Editing a minibinder against an alphaproteobacterial transcriptional regulator

The target was a transcriptional regulator from Alphaproteobacteria, possibly a single domain of it.

Target sequence: MGSKLKYISKREKFVMSHNGYHYTECGLDDVFIIADHLQSDDEGEAVLTIPAIGMLHKVIAEGVINADGILNGKKIRFLRTEMGMTQAQLAQILHRKELTVARWEKDEVGIDAALDLILRQLAAEKLDVPFGQGQTIEMLCLERVPTKQPMPIKAKLNDDKGLPRYTLIA

Starting binder sequence: DDDDDDDDDEEDLEFLEKLAERVRKNPKLYEKAVKIVRKRSKNPDFQLLAKLYLKFAANVKSPELWQVFAKVFAEALKAFLQ

Here is the predicted structure of the unmutated complex.
């Protein structure tokens, strides 16, 4: 087995919500993993396994990039780290001070709407995920305003003939 | 010495702005424009920003919205020449 796995014990599942496993390990507050059934470990204990974490993070990035509203600090940090960039590198690309990026990531100051959209496009390009399919740039701007609230990101784990994959669901 | 080939990044910014206007008038030129940028600069961050600048040039319909994005991209691209 070449896949990376994460096991969630029966004790940890006691605090799970009806929306699935609250996946805070990625650093975001609004990500949930939906799985249809439990698996058993070698000792017969029911567990939830989280395979193929790289594929999961790509799907999470797609959810973040396509979310309504303005990116909050944790989402900016998530996209930056998934792109493999330091705060200094992101600041250089966006022509901002490194301190400004740090303040965005702490939610001390909000990212402006134009840079928000550019950051999403940058991340979509570097991470090879779709952004805004079927929408014009004008339409994308309308949904990325401070007064809109994004929906939680739900990643459904599917096992197709022993090949795990993740899909975004409403 | 008058060797224009050695300092192309600054000339690339001015050329890129003209190229973006051509792409804006004829979006079919986008792919050719990206290839031209890749030949003139080897800085991968500049290439990525320039590609996005050209993408917005090809796809933003509103002149007012284009002015907003063009200003942001120009400021960021200019910084790579300093």
């Amino acid at each position: 087995m070449g896949s990376k796995l994460k096991y969630i014990s029966k004790r940890e599942k006691f605090v799970m919500s009806h929306n699935g496993y609250h996946y805070t390990e990625c650093g975001l507050d609004d990500v949930f993993i939906i799985a249809d059934h439990l698996q058993s470990d070698d000792e017969g204990e029911a567990v939830l396994t989280i395979p193929a974490i790289g594929m999961l993070h790509k799907v999470i990035a797609e959810g973040v990039i396509n979310a309504d509203g303005i990116l909050n600090g944790k989402k900016i940090r998530f996209l930056r780290t998934e792109m493999g960039m330091t705060q200094a590198q992101l600041a250089q690309i966006l022509h901002r001070k490194e301190l400004t990026v740090a303040r965005w990531e702490k939610d001390e100051v909000g990212i402006d709407a134009a840079l928000d959209l550019i950051l999403r496009q940058l991340a979509a390009e570097k991470l090879d995920v779709p952004f805004g399919q079927g929408q014009t740039i004008e339409m994308l701007c309308l949904e990325r305003v401070p007064t809109k609230q994004p929906m939680p990101i739900k990643a459904k784990l599917n096992d197709d003939k022993g090949l795990p994959r993740y899909t975004l669901i409403a | 010495d008058d060797d224009d080939d050695d300092d192309d990044d600054e000339e690339d910014l001015e050329f890129l702005e003209k190229l973006a206007e051509r792409v804006r008038k004829n979006p079919k030129l986008y792919e050719k424009a990206v290839k031209i940028v890749r030949k003139r600069s080897k800085n991968p961050d500049f290439q990525l920003l320039a590609k996005l600048y050209l993408k917005f040039a090809a796809n933003v319909k509103s002149p007012e919205l284009w002015q907003v994005f063009a200003k942001v991209f120009a400021e960021a691209l200019k910084a790579f020449l300093q």

All structures and outcomes here were computed rather than measured, with each effect drawn from a comparison of predicted interfaces.

Round 1 made the edit K61P in the loop between the binder's helices 3 and 4, where the backbone of K61 formed a hydrogen bond to target E138. The variant was predicted to be a far weaker binder than the incumbent (the best design so far, here the starting one) and was set aside. It could not be placed on the target with any confidence. Proline has no backbone NH and restricts the shape of the chain, so it may have broken the hydrogen bond or distorted the loop.

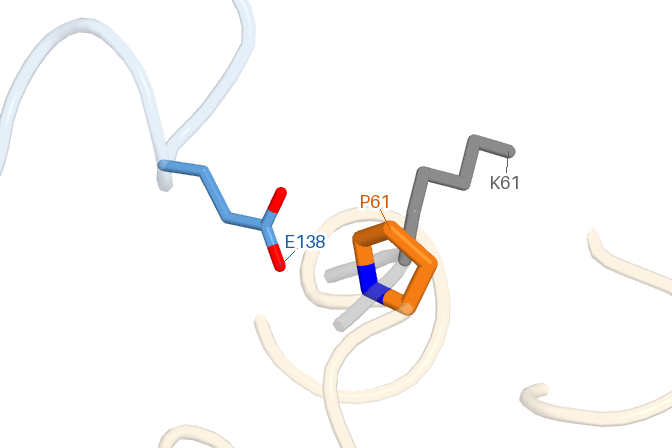
K61P beside target E138, with the old side chain in gray, the new one in orange and the target's residues in blue. The close-ups each come from a single predicted structure, whose polar contacts are dashed; the text follows the consensus of the predictions, so the two can differ.

Round 2 tried K61L at the same loop position, again replacing the lysine whose backbone bonded to target E138. The computed verdict was inconsequential, and K61 stayed. Leucine preserved the hydrogen bond and added some packing against E138. Together, the two edits suggested that the backbone mattered more here than the side chain or its charge.

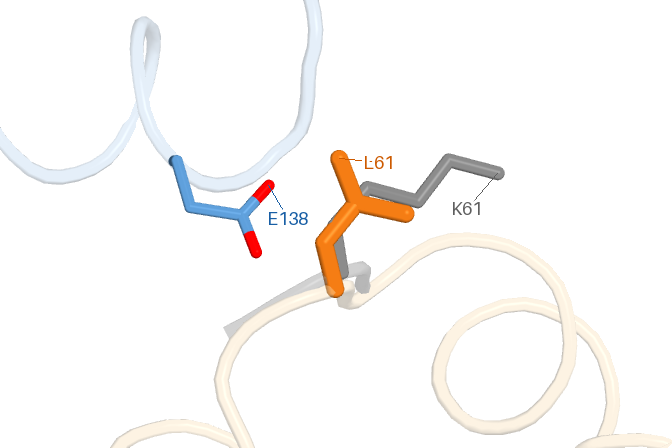
K61L with target E138.

Round 3 examined F69L in binder helix 4, where F69 lay against target A114, L117, I118 and C141. The predicted call was a large loss of binding, so the edit was dropped. L69 only grazed A114, L117 and I137. Leucine is hydrophobic too, but it was probably too small to fill the space the ring had occupied.

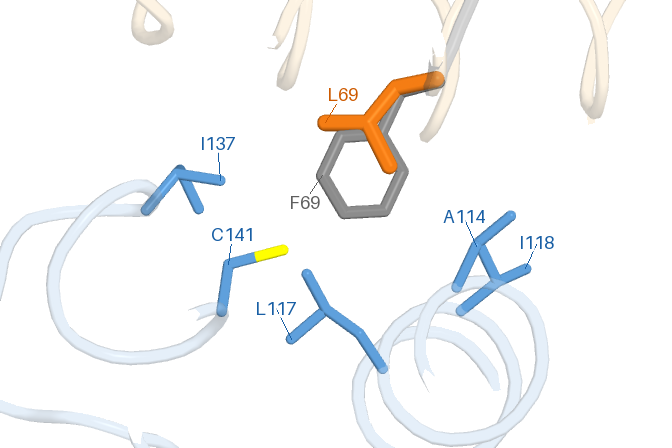
F69L with target A114, L117, I118, I137 and C141.

Round 4 made the same exchange in binder helix 3 with F56L. F56 rested on target L117, Q121 and I137. This variant was expected to bind much more weakly than the incumbent and was not kept. L56 reached only I137, while binder K55 lost its hydrogen bond to target Q121 and binder F80 left target Q92. The broad ring apparently both covered the target surface and helped hold other contacts in place.

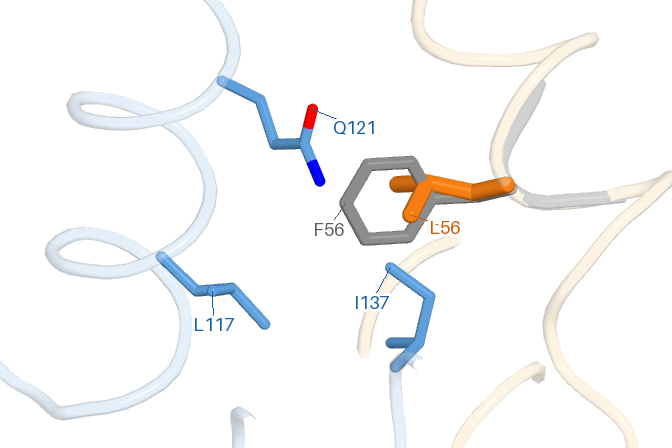
F56L with target L117, Q121 and I137.

Round 5 tested F73Y, adding a hydroxyl to a helix 4 ring that sat against target I118. The edit was predicted to be strongly detrimental, and the incumbent stood. Y73 kept I118 and formed a hydrogen bond to target Q121, while binder F56 gained target C141 and binder V72 gained A114 and L115. However, binder K55 and F56 both lost their hold on Q121, and binder K51 stopped packing on target E125. The hydroxyl may have competed for Q121, gaining a bond at the expense of a better arrangement.

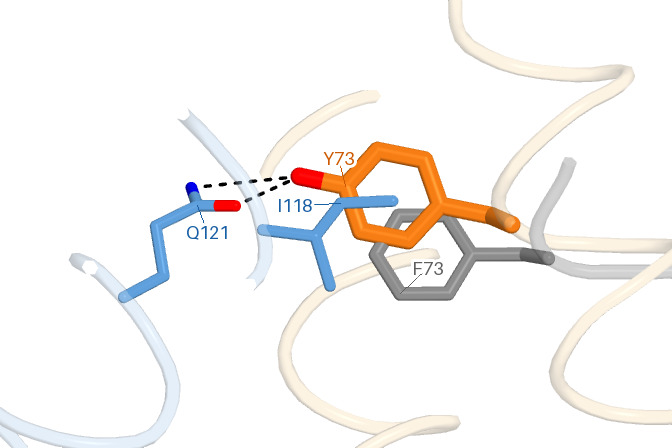
F73Y with target I118 and Q121.

Round 6 looked at E75P in helix 4, where E75 leaned on H95, a loop residue of the target. The prediction was enhanced binding, and the variant became the incumbent. P75 still met H95, and binder F69 extended its packing to target I137. Proline usually strains a helix, and the contacts did not fully explain the gain. A slight bend may have seated helix 4 better, or the nonpolar ring may have suited H95 better than a carboxylate did.

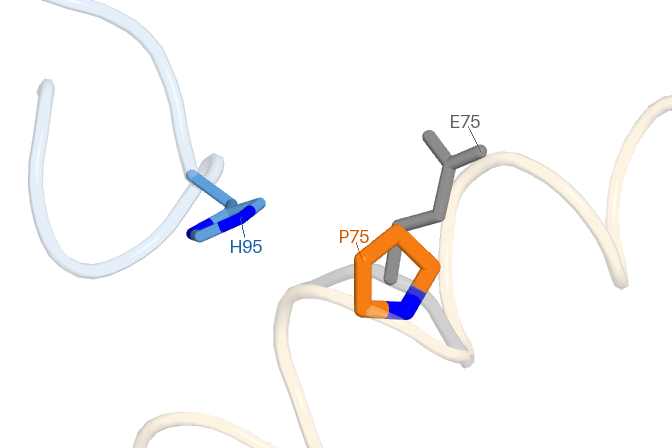
E75P with target H95.

Round 7 added A76M to the design carrying P75. The small A76, also in helix 4, touched target H95. The variant was modelled as a stronger binder than the incumbent and replaced it, so both edits went forward. M76 reached target L94 as well as H95, and binder L49 came into contact with target I93. The long, flexible methionine likely filled nonpolar space that alanine had left empty.

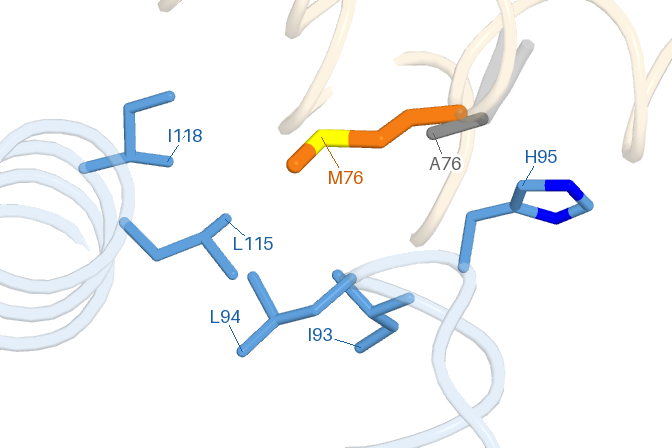
A76M with target I93, L94, H95, L115 and I118.

Round 8 tried F80Y near the end of helix 4, where F80 lay on target I93. The predicted effect was negligible, and F80 was retained. Y80 made only glancing contact with target Q92 and I93. That the contact could loosen at no clear cost suggested a more forgiving site than position 73, which had received the same hydroxyl.

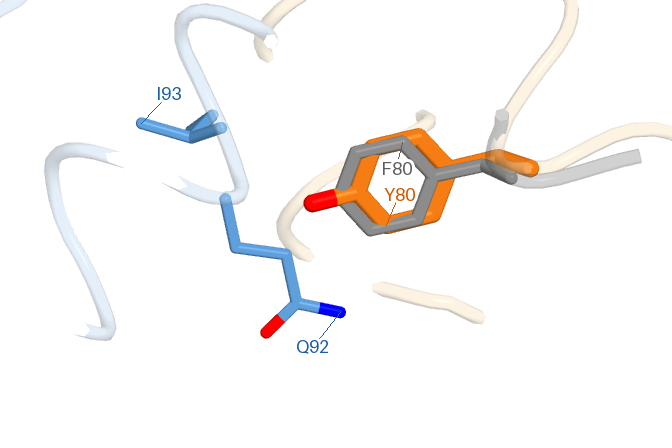
F80Y with target Q92 and I93.

Round 9 examined A79M, one residue earlier, where alanine just brushed target H95. The computed call was that it did essentially nothing to binding, so it was not adopted. M79 settled against target Q92, but binder D45 lost target I93 and binder M76 lost H95. The new contact and the lost ones may have cancelled out.

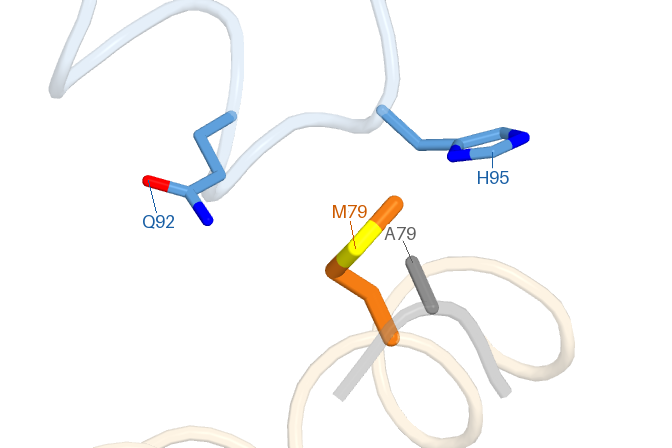
A79M with target Q92 and H95.

Round 10 made D45A in helix 3, shortening an aspartate that packed against target I93. The variant was predicted to bind far more weakly than the incumbent and was discarded. A45 had no consistent contact with the target. That loss alone hardly explained so large a drop, especially as the same contact had vanished in round 9 with little net effect. Aspartate can stabilize the start of a helix, so D45 may also have supported the binder's own structure.

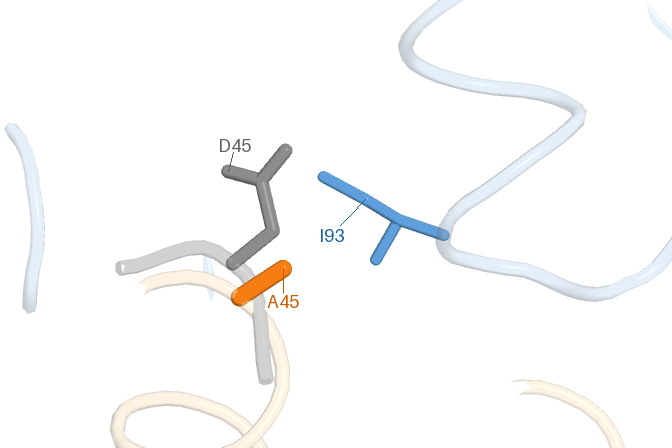
D45A with target I93.

Round 11 returned to position 69 with F69E. In the incumbent, this helix 4 ring contacted target A114, L117, I118, I137 and C141. The modelled verdict was severely detrimental, and F69 stayed. No reliable bound arrangement emerged. Glutamate would have put a charge into a nonpolar patch, where shedding its water is costly. With the leucine result, this suggested that the site needed both bulk and hydrophobicity.

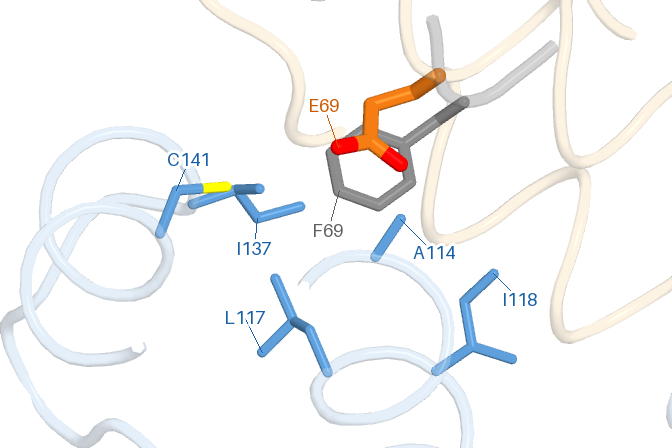
F69E laid onto the earlier design's pose, with target A114, L117, I118, I137 and C141.

Round 12 looked at L48H in helix 3, where L48 nestled against target L122, E125 and K126. The edit was predicted to reduce binding and was left out. H48 touched the same residues, so the contacts alone did not account for the decline. A polar ring was probably a poorer match than leucine for L122 and the aliphatic stems of E125 and K126.

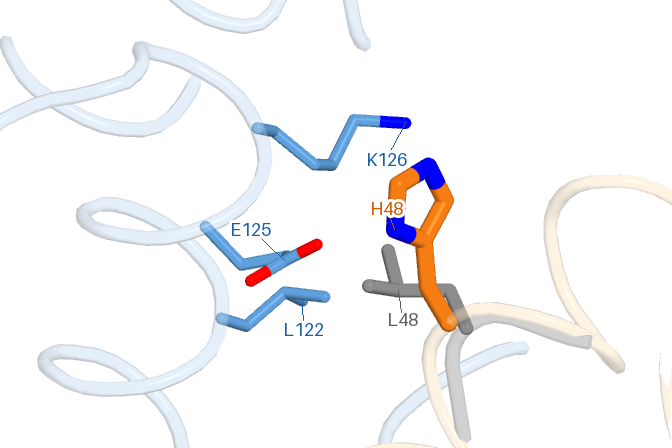
L48H with target L122, E125 and K126.

Round 13 tested M76W, enlarging the helix 4 methionine that lay on target L94 and H95. The variant was expected to be a much weaker binder than the incumbent, so M76 remained. W76 kept those contacts, added target L115 and I118, and formed a hydrogen bond to the backbone of L94. Elsewhere, binder F56 lost target L117 and binder F80 lost I93. The rigid indole may have wedged the surfaces apart, implying room for more than alanine but less than tryptophan.

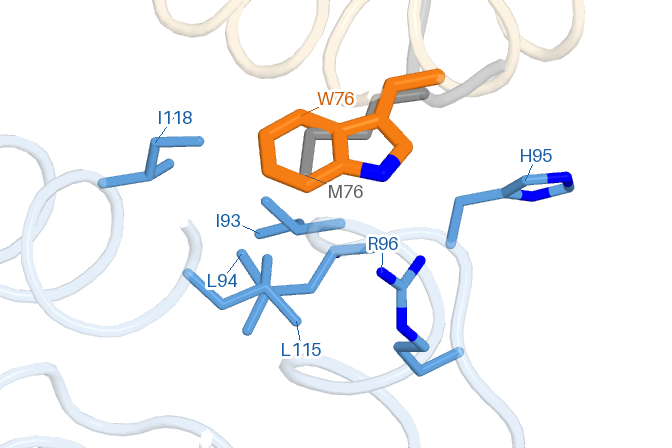
M76W with target I93, L94, H95, R96, L115 and I118.

Round 14 made P75E, restoring the original glutamate in place of the proline that contacted target H95. The computed verdict was detrimental, and proline was kept. E75 only skimmed H95, and binder M76 lost its contact with that residue. Proline thus still contributed with methionine present, perhaps by holding this part of helix 4 against the target loop.

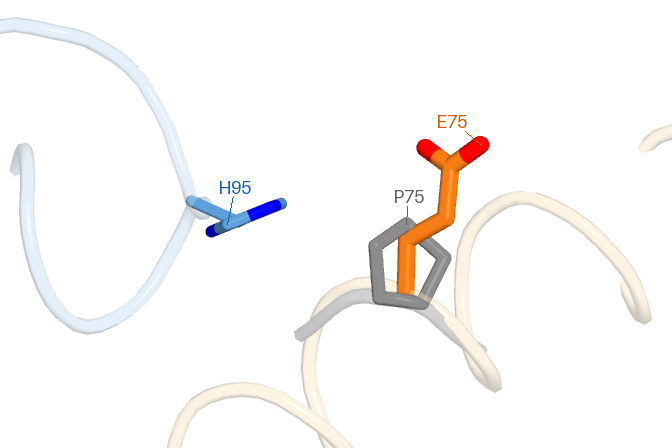
P75E with target H95.

Round 15 tried K51D in helix 3, where K51 packed against target E125 and formed a salt bridge with it. The predicted call was reduced binding, and the incumbent was unchanged. D51 placed a negative charge close to E125. Binder F80 gained target Q92, while binder M76 lost H95. Turning an attraction into a repulsion was the likeliest cause of the decline.

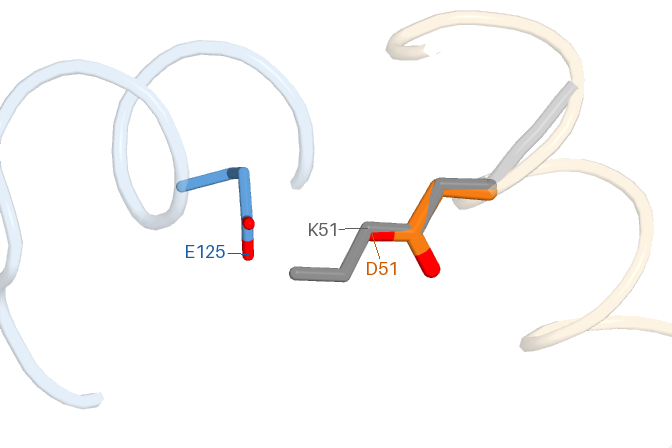
K51D with target E125.

Round 16 examined F73A, removing the helix 4 ring that rested on target I118. The variant was predicted to fall far below the incumbent in binding strength and was rejected. Its position on the target could not be modelled reliably. Alanine probably left a cavity at I118 and may have loosened the binder's own packing. Since tyrosine had also fared poorly, the site seemed to call for a large side chain without a polar tip.

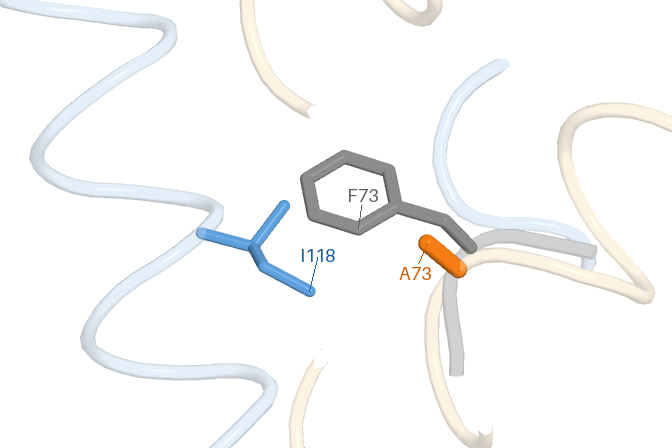
F73A with target I118.

The best design overall carried E75P and A76M. It was predicted to bind better than the starting design, and its interface was modelled with confidence.

Final binder sequence: DDDDDDDDDEEDLEFLEKLAERVRKNPKLYEKAVKIVRKRSKNPDFQLLAKLYLKFAANVKSPELWQVFAKVFAPMLKAFLQ

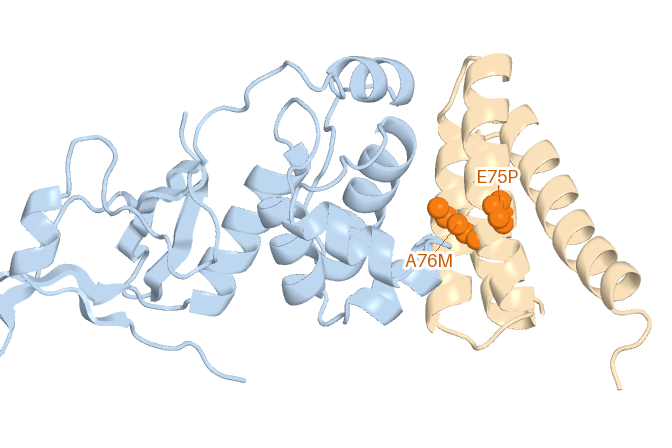
The whole final complex, with the target in pale blue, the binder in pale orange and the side chains changed by E75P and A76M as orange spheres.

Against this target, the predictions favored a binder that covered the nonpolar patch of target A114, L117, I118, I137 and C141 with phenylalanines at binder positions 56, 69 and 73. Around that core, they favored hydrophobic L48 on target L122, positive K51 opposite target E125, an undisturbed hydrogen bond from binder K55 to target Q121, and aspartate over alanine at binder position 45. Near target L94 and H95, they preferred proline at binder position 75 and a flexible, medium-sized hydrophobic residue at 76. Binder positions 79 and 80 tolerated the edits tried, as did 61 provided its backbone could still bond to target E138.

The predictions argued against shrinking the core rings, adding a hydroxyl at 73 or a charge at 69, and placing histidine at 48, an acid at 51, proline at 61 or tryptophan at 76. New contacts were favored only where the existing ones were preserved.